# An antibody Fv against dTTP/UTP pyrophosphatase

The binder covered a surface of dTTP/UTP pyrophosphatase formed by an exposed loop, the charged helix that follows it, and a neighboring hydrophobic patch. All structures and binding effects described here were computed, and none was measured.

Target sequence: MKIYLASASPRRREILNLAGIRHSVVLPSVSEDLEDGVKPCNAVVMLSERKAEAAFALIDERDDDFAVIAADTVVALGDKIFGKPRNGKDAFEILRQLSGARHEVFTGVTIASPGKRISFFEQSYVYFNELSDEEIEAYISSGEPMDKAGAYGIQGRGCVFVKRIEGDFFNIMGLPVAKVYDVLKSEFSYKPAL

Starting Fv: VH: EVQLVESGGGLVQPGGSLRLSCAASGFTFSGYRIHWVRQAPGKGLEWVAEFLPRYKKAYYADSVKGRFTISADTSKNTAYLQMNSLRAEDTAVYYCAREEVEYILSETIGRIDYWGQGTLVTVSS VL: DIQMTQSPSSLSASVGDRVTITCRASQSIDNYLAWYQQKPGKAPKLLIYSASNLQSGVPSRFSGSRSGTDFTLTISSLQPEDFATYYCQQQKSDPDTFGQGTKVEIK

In silico complex, binder last:
Amino acid sequence: MKIYLASASPRRREILNLAGIRHSVVLPSVSEDLEDGVKPCNAVVMLSERKAEAAFALIDERDDDFAVIAADTVVALGDKIFGKPRNGKDAFEILRQLSGARHEVFTGVTIASPGKRISFFEQSYVYFNELSDEEIEAYISSGEPMDKAGAYGIQGRGCVFVKRIEGDFFNIMGLPVAKVYDVLKSEFSYKPAL
Amino acid sequence: EVQLVESGGGLVQPGGSLRLSCAASGFTFSGYRIHWVRQAPGKGLEWVAEFLPRYKKAYYADSVKGRFTISADTSKNTAYLQMNSLRAEDTAVYYCAREEVEYILSETIGRIDYWGQGTLVTVSS
Amino acid sequence: DIQMTQSPSSLSASVGDRVTITCRASQSIDNYLAWYQQKPGKAPKLLIYSASNLQSGVPSRFSGSRSGTDFTLTISSLQPEDFATYYCQQQKSDPDTFGQGTKVEIK
């Protein structure tokens, strides 16, 4: 069975490689437009479904023995969904809001083959330490926050901001790979080479 | 109705000081960012400073850093620009403007949507 | 600092003309560009944010587009009230630099 990852994310590729799940990358282009007031858990599922659907248009397989994995991840504090900061001032404001608080990371996943589609989401909590303005400015100066939703990365320099987590570390990185593996095995007859 | 009103402009000698006010009405400015942008006579727009009232964090253009200071009085919904060591090249109309920052999915979006009418600062001997 | 090179510096046009104004960024700024209109003796007015999004209350004859580091403001059918100076502004990096402006004058 061929596995396609419908994502440009280096972190999602790294997670699949770590899990020994061989895959090829396909890069769909999709609208991220959603109605106002959509909850984060629904947003990530809907966007993952759009990515999976668009990826099928790009895949040219002779037989039906393939699956697509698409995912979308958001960082949420209450009703706010934090995207990538435009600049250091945005990053400062985002990190000050996350400082000393619990926020949520949602990843929606869609796994699809011809005639079958399974979608789900995973939610994890991240607890931040209280951050000083000096710590935030130093982190921003590194450049690390600038390409990340929520203006931080748990797997990089930003790891020192995380007091603890509740849930799945890989979900926070961008792909809940344990559940992806279970679904591939149980629903798509995936044969792992662990 | 969202309004911003600048005041405190005037004629001042080089090396002098002046304090500008930006009074906001129709919104609580602590939920927004406040910008100062200036325009020398017959010239284009130049960003001067930005203020995050909720966090009391300010950012300055290199041309004014160390000479200009932003502060605010949240009870009066008013921001201030303290201008010290003024130079001839500081002569301009000074605008305050509000920025709304929105977090939509994977994006951060900023709109500088309301501007005051400006106050003239003239630095001349 | 990111330099915003705006062209042309001025143009003359008639009511009903299609007008295009360009801004080029000295480096990548993603979509973080705004367009403003300024009339003599008045404050700037926001037209376009995030390169292509029309601000509420701005007529649909205004549009913005991006190709790499080149950004375009288009007025599809110029109206009498559109004679003004137009500025672009980048918001990717401090300082939030403006273009030099484009004056649109009646022909």

Binder residues are marked VH or VL and numbered sequentially along each chain, not by an antibody scheme. Each variant was built from and compared with the baseline, the best design up to that point.

## VH Y to L at position 55 and Y to V at position 103

Predicted binding was weaker. In CDR-H2, VH L55 kept the tyrosine's packing against target E93 and R96 and added F92. In CDR-H3, VH Y103 had rested on target F82 and I94 and hydrogen-bonded to Q97, whereas the shorter valine met only I81, F82 and G83. VH S106 also lost its hydrogen bond to target E32. These losses may have outweighed the added packing.

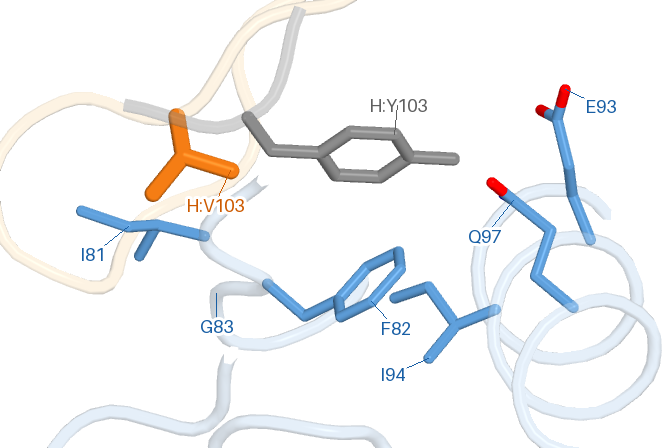
VH Y to V at position 103, with the old side chain gray, the new one orange, and target residues including F82, I94 and Q97 blue. Dashes in these pictures mark polar contacts in a single prediction; the discussion ignores those that don't recur across predictions.

## VH T to W at position 108 and VL Q to T at position 91

Predicted affinity fell sharply, and the complex could not be modelled reliably. VH T108 had hydrogen-bonded to the target's K84 backbone and lain against D90, while VL Q91 in CDR-L3 had bonded to target R86 and N87. Tryptophan may have been too bulky, or threonine too short to reach R86.

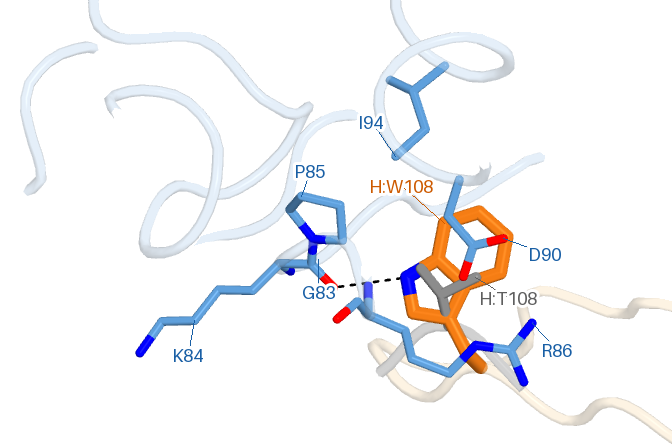
VH T to W at position 108, near target K84, R86 and D90.

## VH K to H at position 57, Y to Q at position 103 and I to V at position 104

This variant underperformed badly in silico and docked differently. VH K57 had lain against target F92 and formed a salt bridge with E137, which a shorter, mostly neutral histidine would struggle to keep. VH H57 instead met target Q123, while VH Q103 and V104 made backbone hydrogen bonds to target S119, away from the original site.

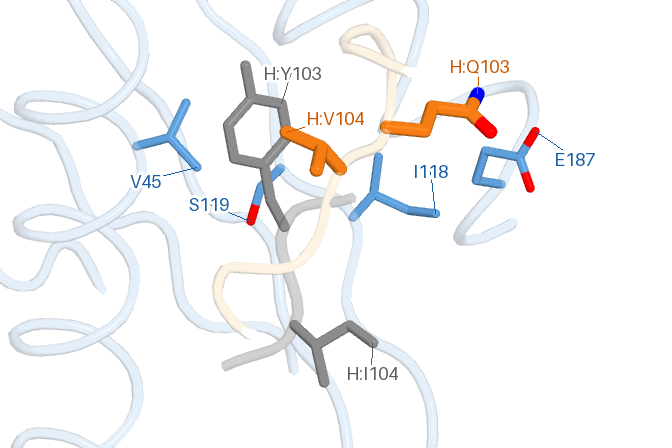
VH Y to Q at position 103 and I to V at position 104 near target I118 and S119, with the old binder overlaid on the new pose.

## VH R to K at position 33, L to F at position 52 and T to S at position 108

The combination was computed to be strongly unfavorable, leaving the pose uncertain. VH R33 in CDR-H1 had formed salt bridges with target D90 and E93, VH L52 had touched E93, and VH T108 had touched D90. Lysine keeps the charge but lacks arginine's broad hydrogen-bonding head, which may have mattered for spanning both acids.

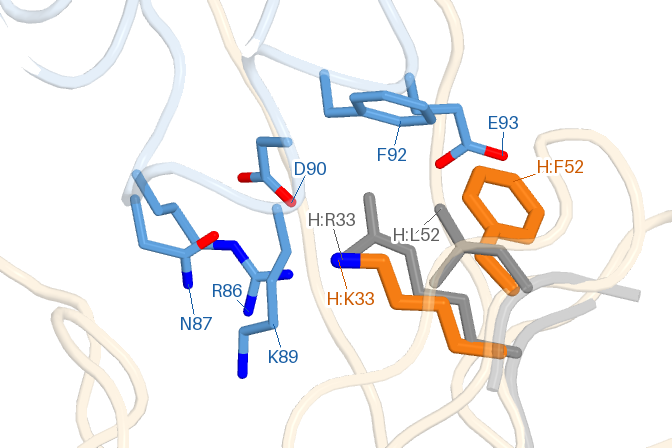
VH R to K at position 33 and L to F at position 52, overlaid on the baseline pose near target D90 and E93.

## VH Y to D at position 55 and VL Y to K at position 32

Predicted affinity decreased and the pose shifted. VH Y55 had covered target E93 and R96, and VL Y32 in CDR-L1 had leaned on target R86. Neither replacement held a consistent contact. Repulsion is a plausible cause, since the edits put an acid toward E93 and a base toward R86.

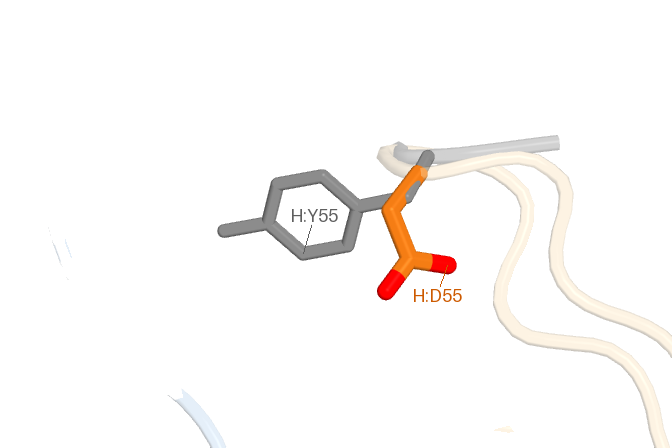
VH Y to D at position 55, with the old binder overlaid on the new pose and no target residue close enough to draw.

## VH R to G at position 33 and Y to D at position 55

Predicted binding was much weaker, with no dependable placement of the Fv. Glycine removed the side chain that had paired with target D90 and E93, and aspartate replaced the ring beside E93. Both edits made the binder more negative opposite these acids, a likely mismatch.

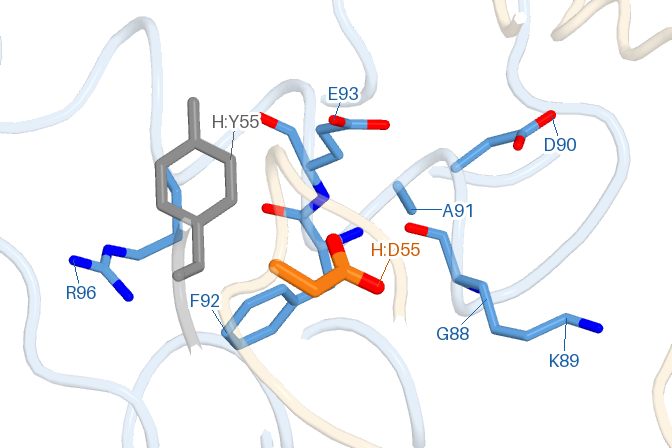
VH Y to D at position 55, overlaid on the baseline pose near target F92, E93 and R96.

## VH L to F at position 105, VH E to S at position 107 and VL Y to N at position 32

Predicted affinity was essentially unchanged. VH L105 had contacted target L34 and L47, and phenylalanine extended this to A43, V44, D72, V74 and I81. VH position 107 still only grazed target G83 and K84, and VL N32 stayed against target R86. The broader packing brought no net gain, so the baseline stood.

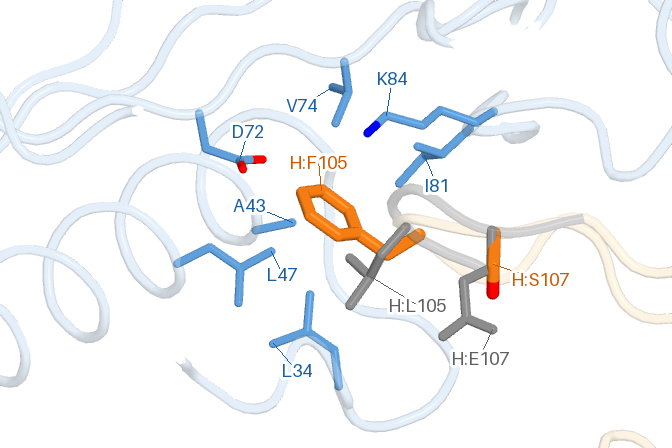
VH L to F at position 105 and E to S at position 107, near target L34, L47, V74 and K84.

## VH R to H at position 33, VH E to P at position 50 and VL Q to K at position 91

These edits underperformed in silico. VH H33 hydrogen-bonded to target E93 but lost arginine's salt bridges, and VH P50 touched target K89 without glutamate's charge pairing. VL K91 kept the backbone bond to target N87 but traded a hydrogen bond to R86 for a nearby like charge. VH L52 also left target E93. Poorer charge matching probably contributed.

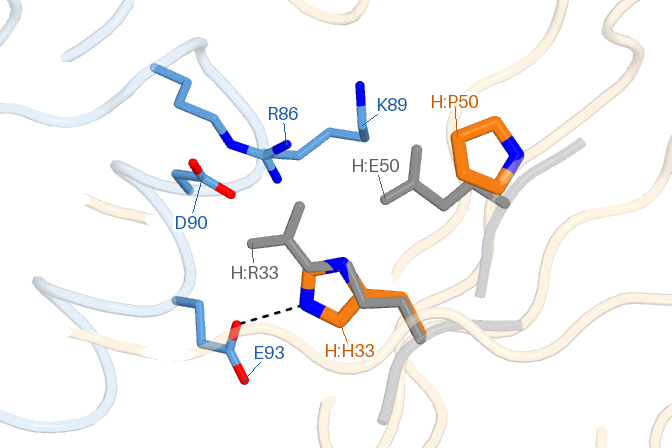
VH R to H at position 33 and E to P at position 50, near target K89, D90 and E93.

## VH Y to D at position 59 and Y to F at position 103

Predicted affinity dropped steeply, and no trustworthy pose emerged. VH Y59 in CDR-H2 had supported target K89 with its ring, and VH Y103 had hydrogen-bonded to target Q97, which a phenylalanine side chain cannot do. Either loss could have been responsible.

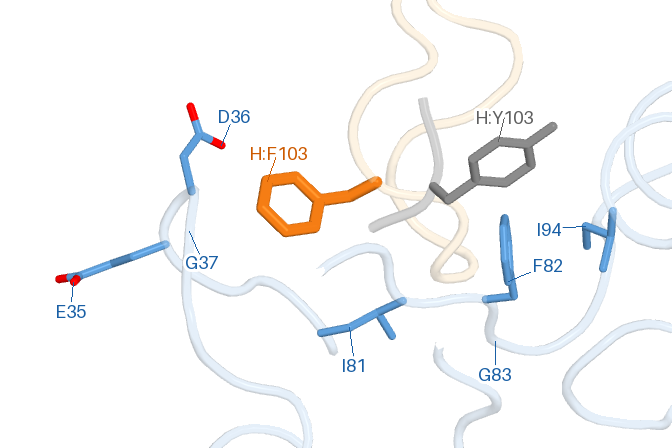
VH Y to F at position 103, with target I81, F82 and I94.

## VH E to D at position 50, VH Y to H at position 103 and VL D to Y at position 96

The set was computed to be highly unfavorable, and the docking was unresolved. VH E50 and VL D96 had both formed salt bridges with target K89. Shortening one acid and removing the other probably disturbed that cluster, while histidine offered less hydrophobic surface for target F82 and I94.

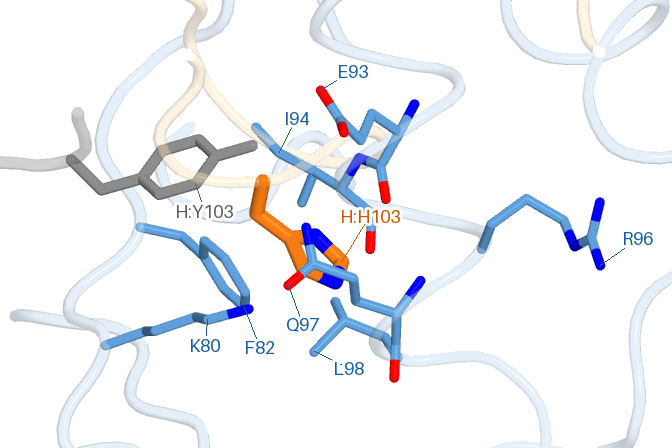
VH Y to H at position 103, overlaid on the baseline pose near target F82, I94 and Q97.

## VH E to N at position 50, K to R at position 57 and E to D at position 99

Predicted binding became far weaker, without a credible model of the complex. The original residues had formed salt bridges with target K89, E137 and R86, respectively. Asparagine removed a charge, and the other edits kept their charges but altered reach, so geometry may also have mattered.

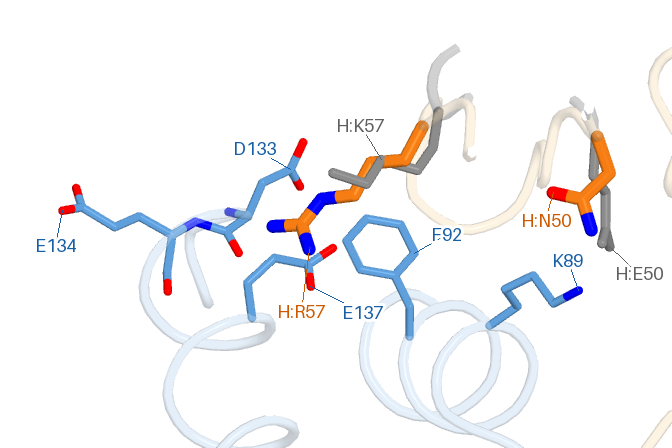
VH K to R at position 57 and E to N at position 50, overlaid on the baseline pose near target K89 and E137.

## VH G to L at position 110, VL Y to W at position 32 and VL D to G at position 96

The variant fared far worse in silico, and its orientation was uncertain. VH G110 had skimmed target R86 and VL Y32 had rested against it, so larger side chains may have crowded that arginine. Glycine at VL 96 also removed a charged partner of target K89.

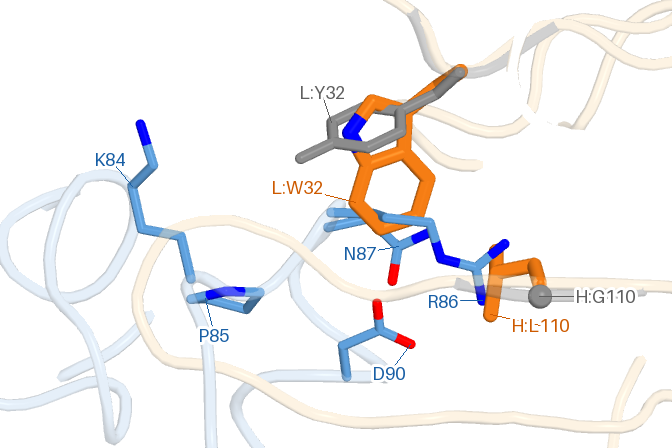
VL Y to W at position 32 and VH G to L at position 110, overlaid on the baseline pose near target R86.

## VH Y to K at position 59, L to V at position 105 and T to I at position 108

Predicted affinity decreased greatly, and the Fv could not be placed with confidence. Lysine put a positive charge where VH Y59 had met target K89, and isoleucine removed threonine's hydroxyl near the target's K84 backbone. Valine shortened the side chain facing target L34 and L47, but its own effect could not be separated.

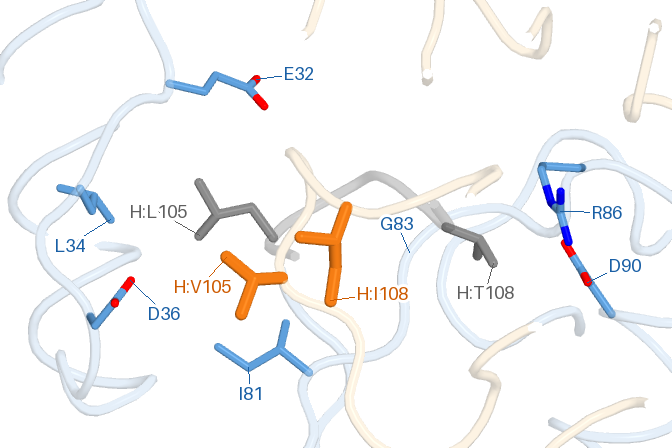
VH L to V at position 105 and T to I at position 108, overlaid on the baseline pose near target L34 and D90.

## VH I to T at position 104, VH S to D at position 106 and VL Y to D at position 32

Predicted binding was stronger, and this variant became the baseline. VH I104 had only brushed target I81, whereas T104 formed a backbone-to-backbone hydrogen bond with G83. VH L105 also gained target V74. VH D106 kept its backbone bond to target K84 but replaced serine's hydrogen bond to E32 with a like-charge contact, which does not explain a gain. VL D32 lay against target R86 without a salt bridge, though its charge may have helped.

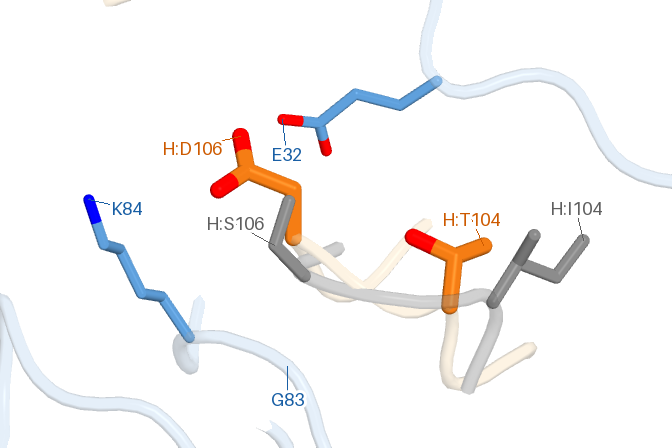
VH S to D at position 106 and I to T at position 104, near target E32, G83 and K84.

## VH L to P at position 105 and E to R at position 107

Predicted affinity rose, and both edits were carried into the baseline. VH P105 retained target L34 and I81 but gave up A43, L47 and V74. VH R107, like the glutamate, scarcely met target G83 and K84. VH E102 came near the like-charged target D36, and VH Y103 lost a hydrogen bond that the previous baseline made to target E93. These contacts did not account for the improvement, though proline may have stiffened CDR-H3 in a suitable shape.

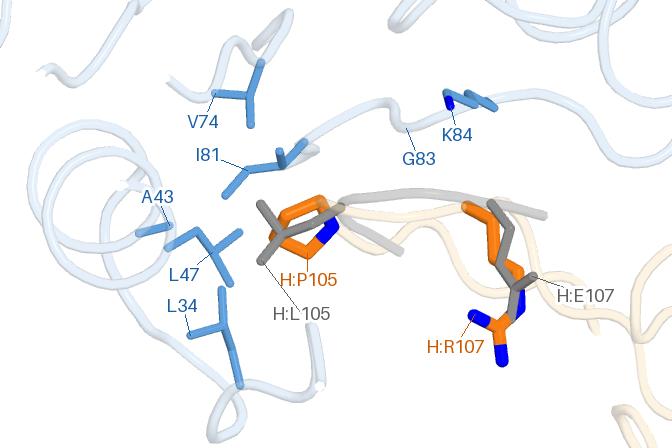
VH L to P at position 105 and E to R at position 107, near target L34, I81 and K84.

## VH R to I at position 107 and T to R at position 108

This pair was computed to be very unfavorable and gave no reliable pose. VH R107 had made little contact, whereas VH T108 had bonded to the target's K84 backbone and lain against D90. A long, positive arginine may have fitted poorly so near target R86.

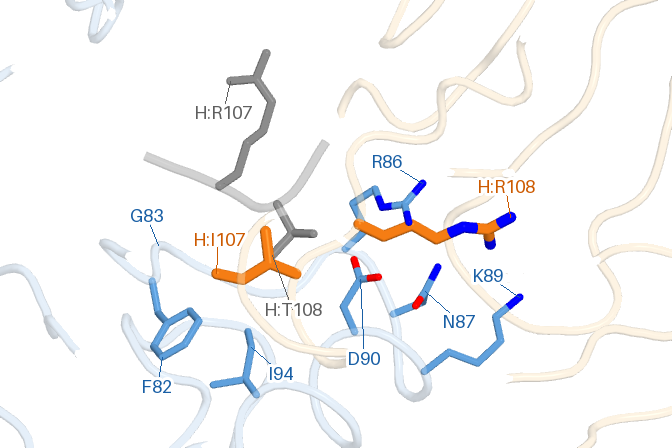
VH T to R at position 108 and R to I at position 107, overlaid on the baseline pose near target G83, R86 and D90.

## VH R to N at position 33 and L to F at position 52

Predicted binding weakened. VH N33 hydrogen-bonded to target E93 but lost arginine's salt bridges to D90 and E93. VH F52 kept target E93 and added K89, and VH Y103 regained its bond to E93. These additions apparently did not make up for the missing charge.

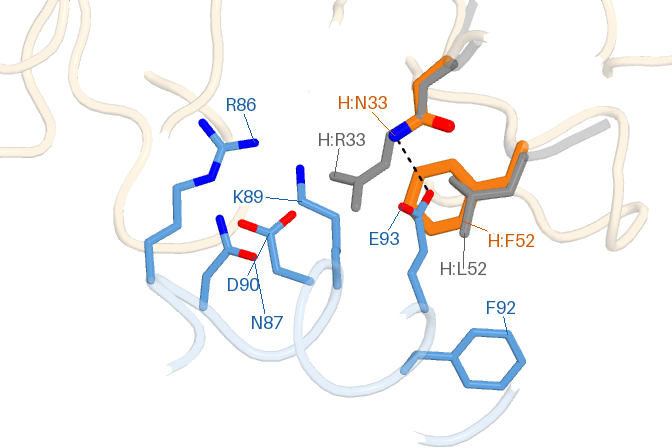
VH R to N at position 33 and L to F at position 52, near target K89, D90 and E93.

## The resulting Fv and the target's preferences

The best design carried VH T104, P105, D106 and R107 with VL D32. Its predicted binding was far stronger than that of the starting Fv, and its interface was modelled with confidence.

Final Fv: VH: EVQLVESGGGLVQPGGSLRLSCAASGFTFSGYRIHWVRQAPGKGLEWVAEFLPRYKKAYYADSVKGRFTISADTSKNTAYLQMNSLRAEDTAVYYCAREEVEYTPDRTIGRIDYWGQGTLVTVSS VL: DIQMTQSPSSLSASVGDRVTITCRASQSIDNDLAWYQQKPGKAPKLLIYSASNLQSGVPSRFSGSRSGTDFTLTISSLQPEDFATYYCQQQKSDPDTFGQGTKVEIK

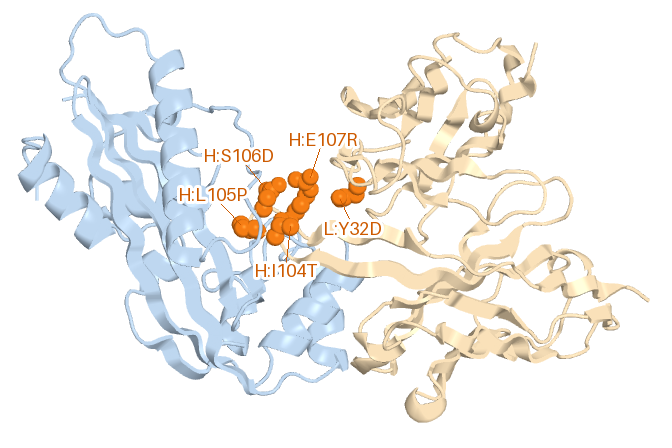
The final complex, with the target pale blue, the binder pale orange, and side chains that differ from the start as orange spheres.

Because edits always came in groups, preferences at single positions remained inferences. The predictions favored matched charges along the target's helix: VH E50 with VL D94 and D96 around K89, VH R33 across D90 and E93, and VH K57 at E137. Target R86 was best served by VH E99, VL Q91 and a small acid at VL 32. Tyrosines at VH 55, 59 and 103 supplied packing, the last also hydrogen-bonding to target Q97.

In CDR-H3, the predictions favored backbone pairing of VH T104, D106 and T108 with target G83 and K84. Proline at VH 105 sufficed against target L34 and I81, and fuller hydrophobic packing showed no clear advantage. They argued against breaking the salt bridges, adding bulk or positive charge beside target R86, and replacing VH R33, Y103 or T108, since even conservative changes at those positions appeared only in variants with weaker predicted binding.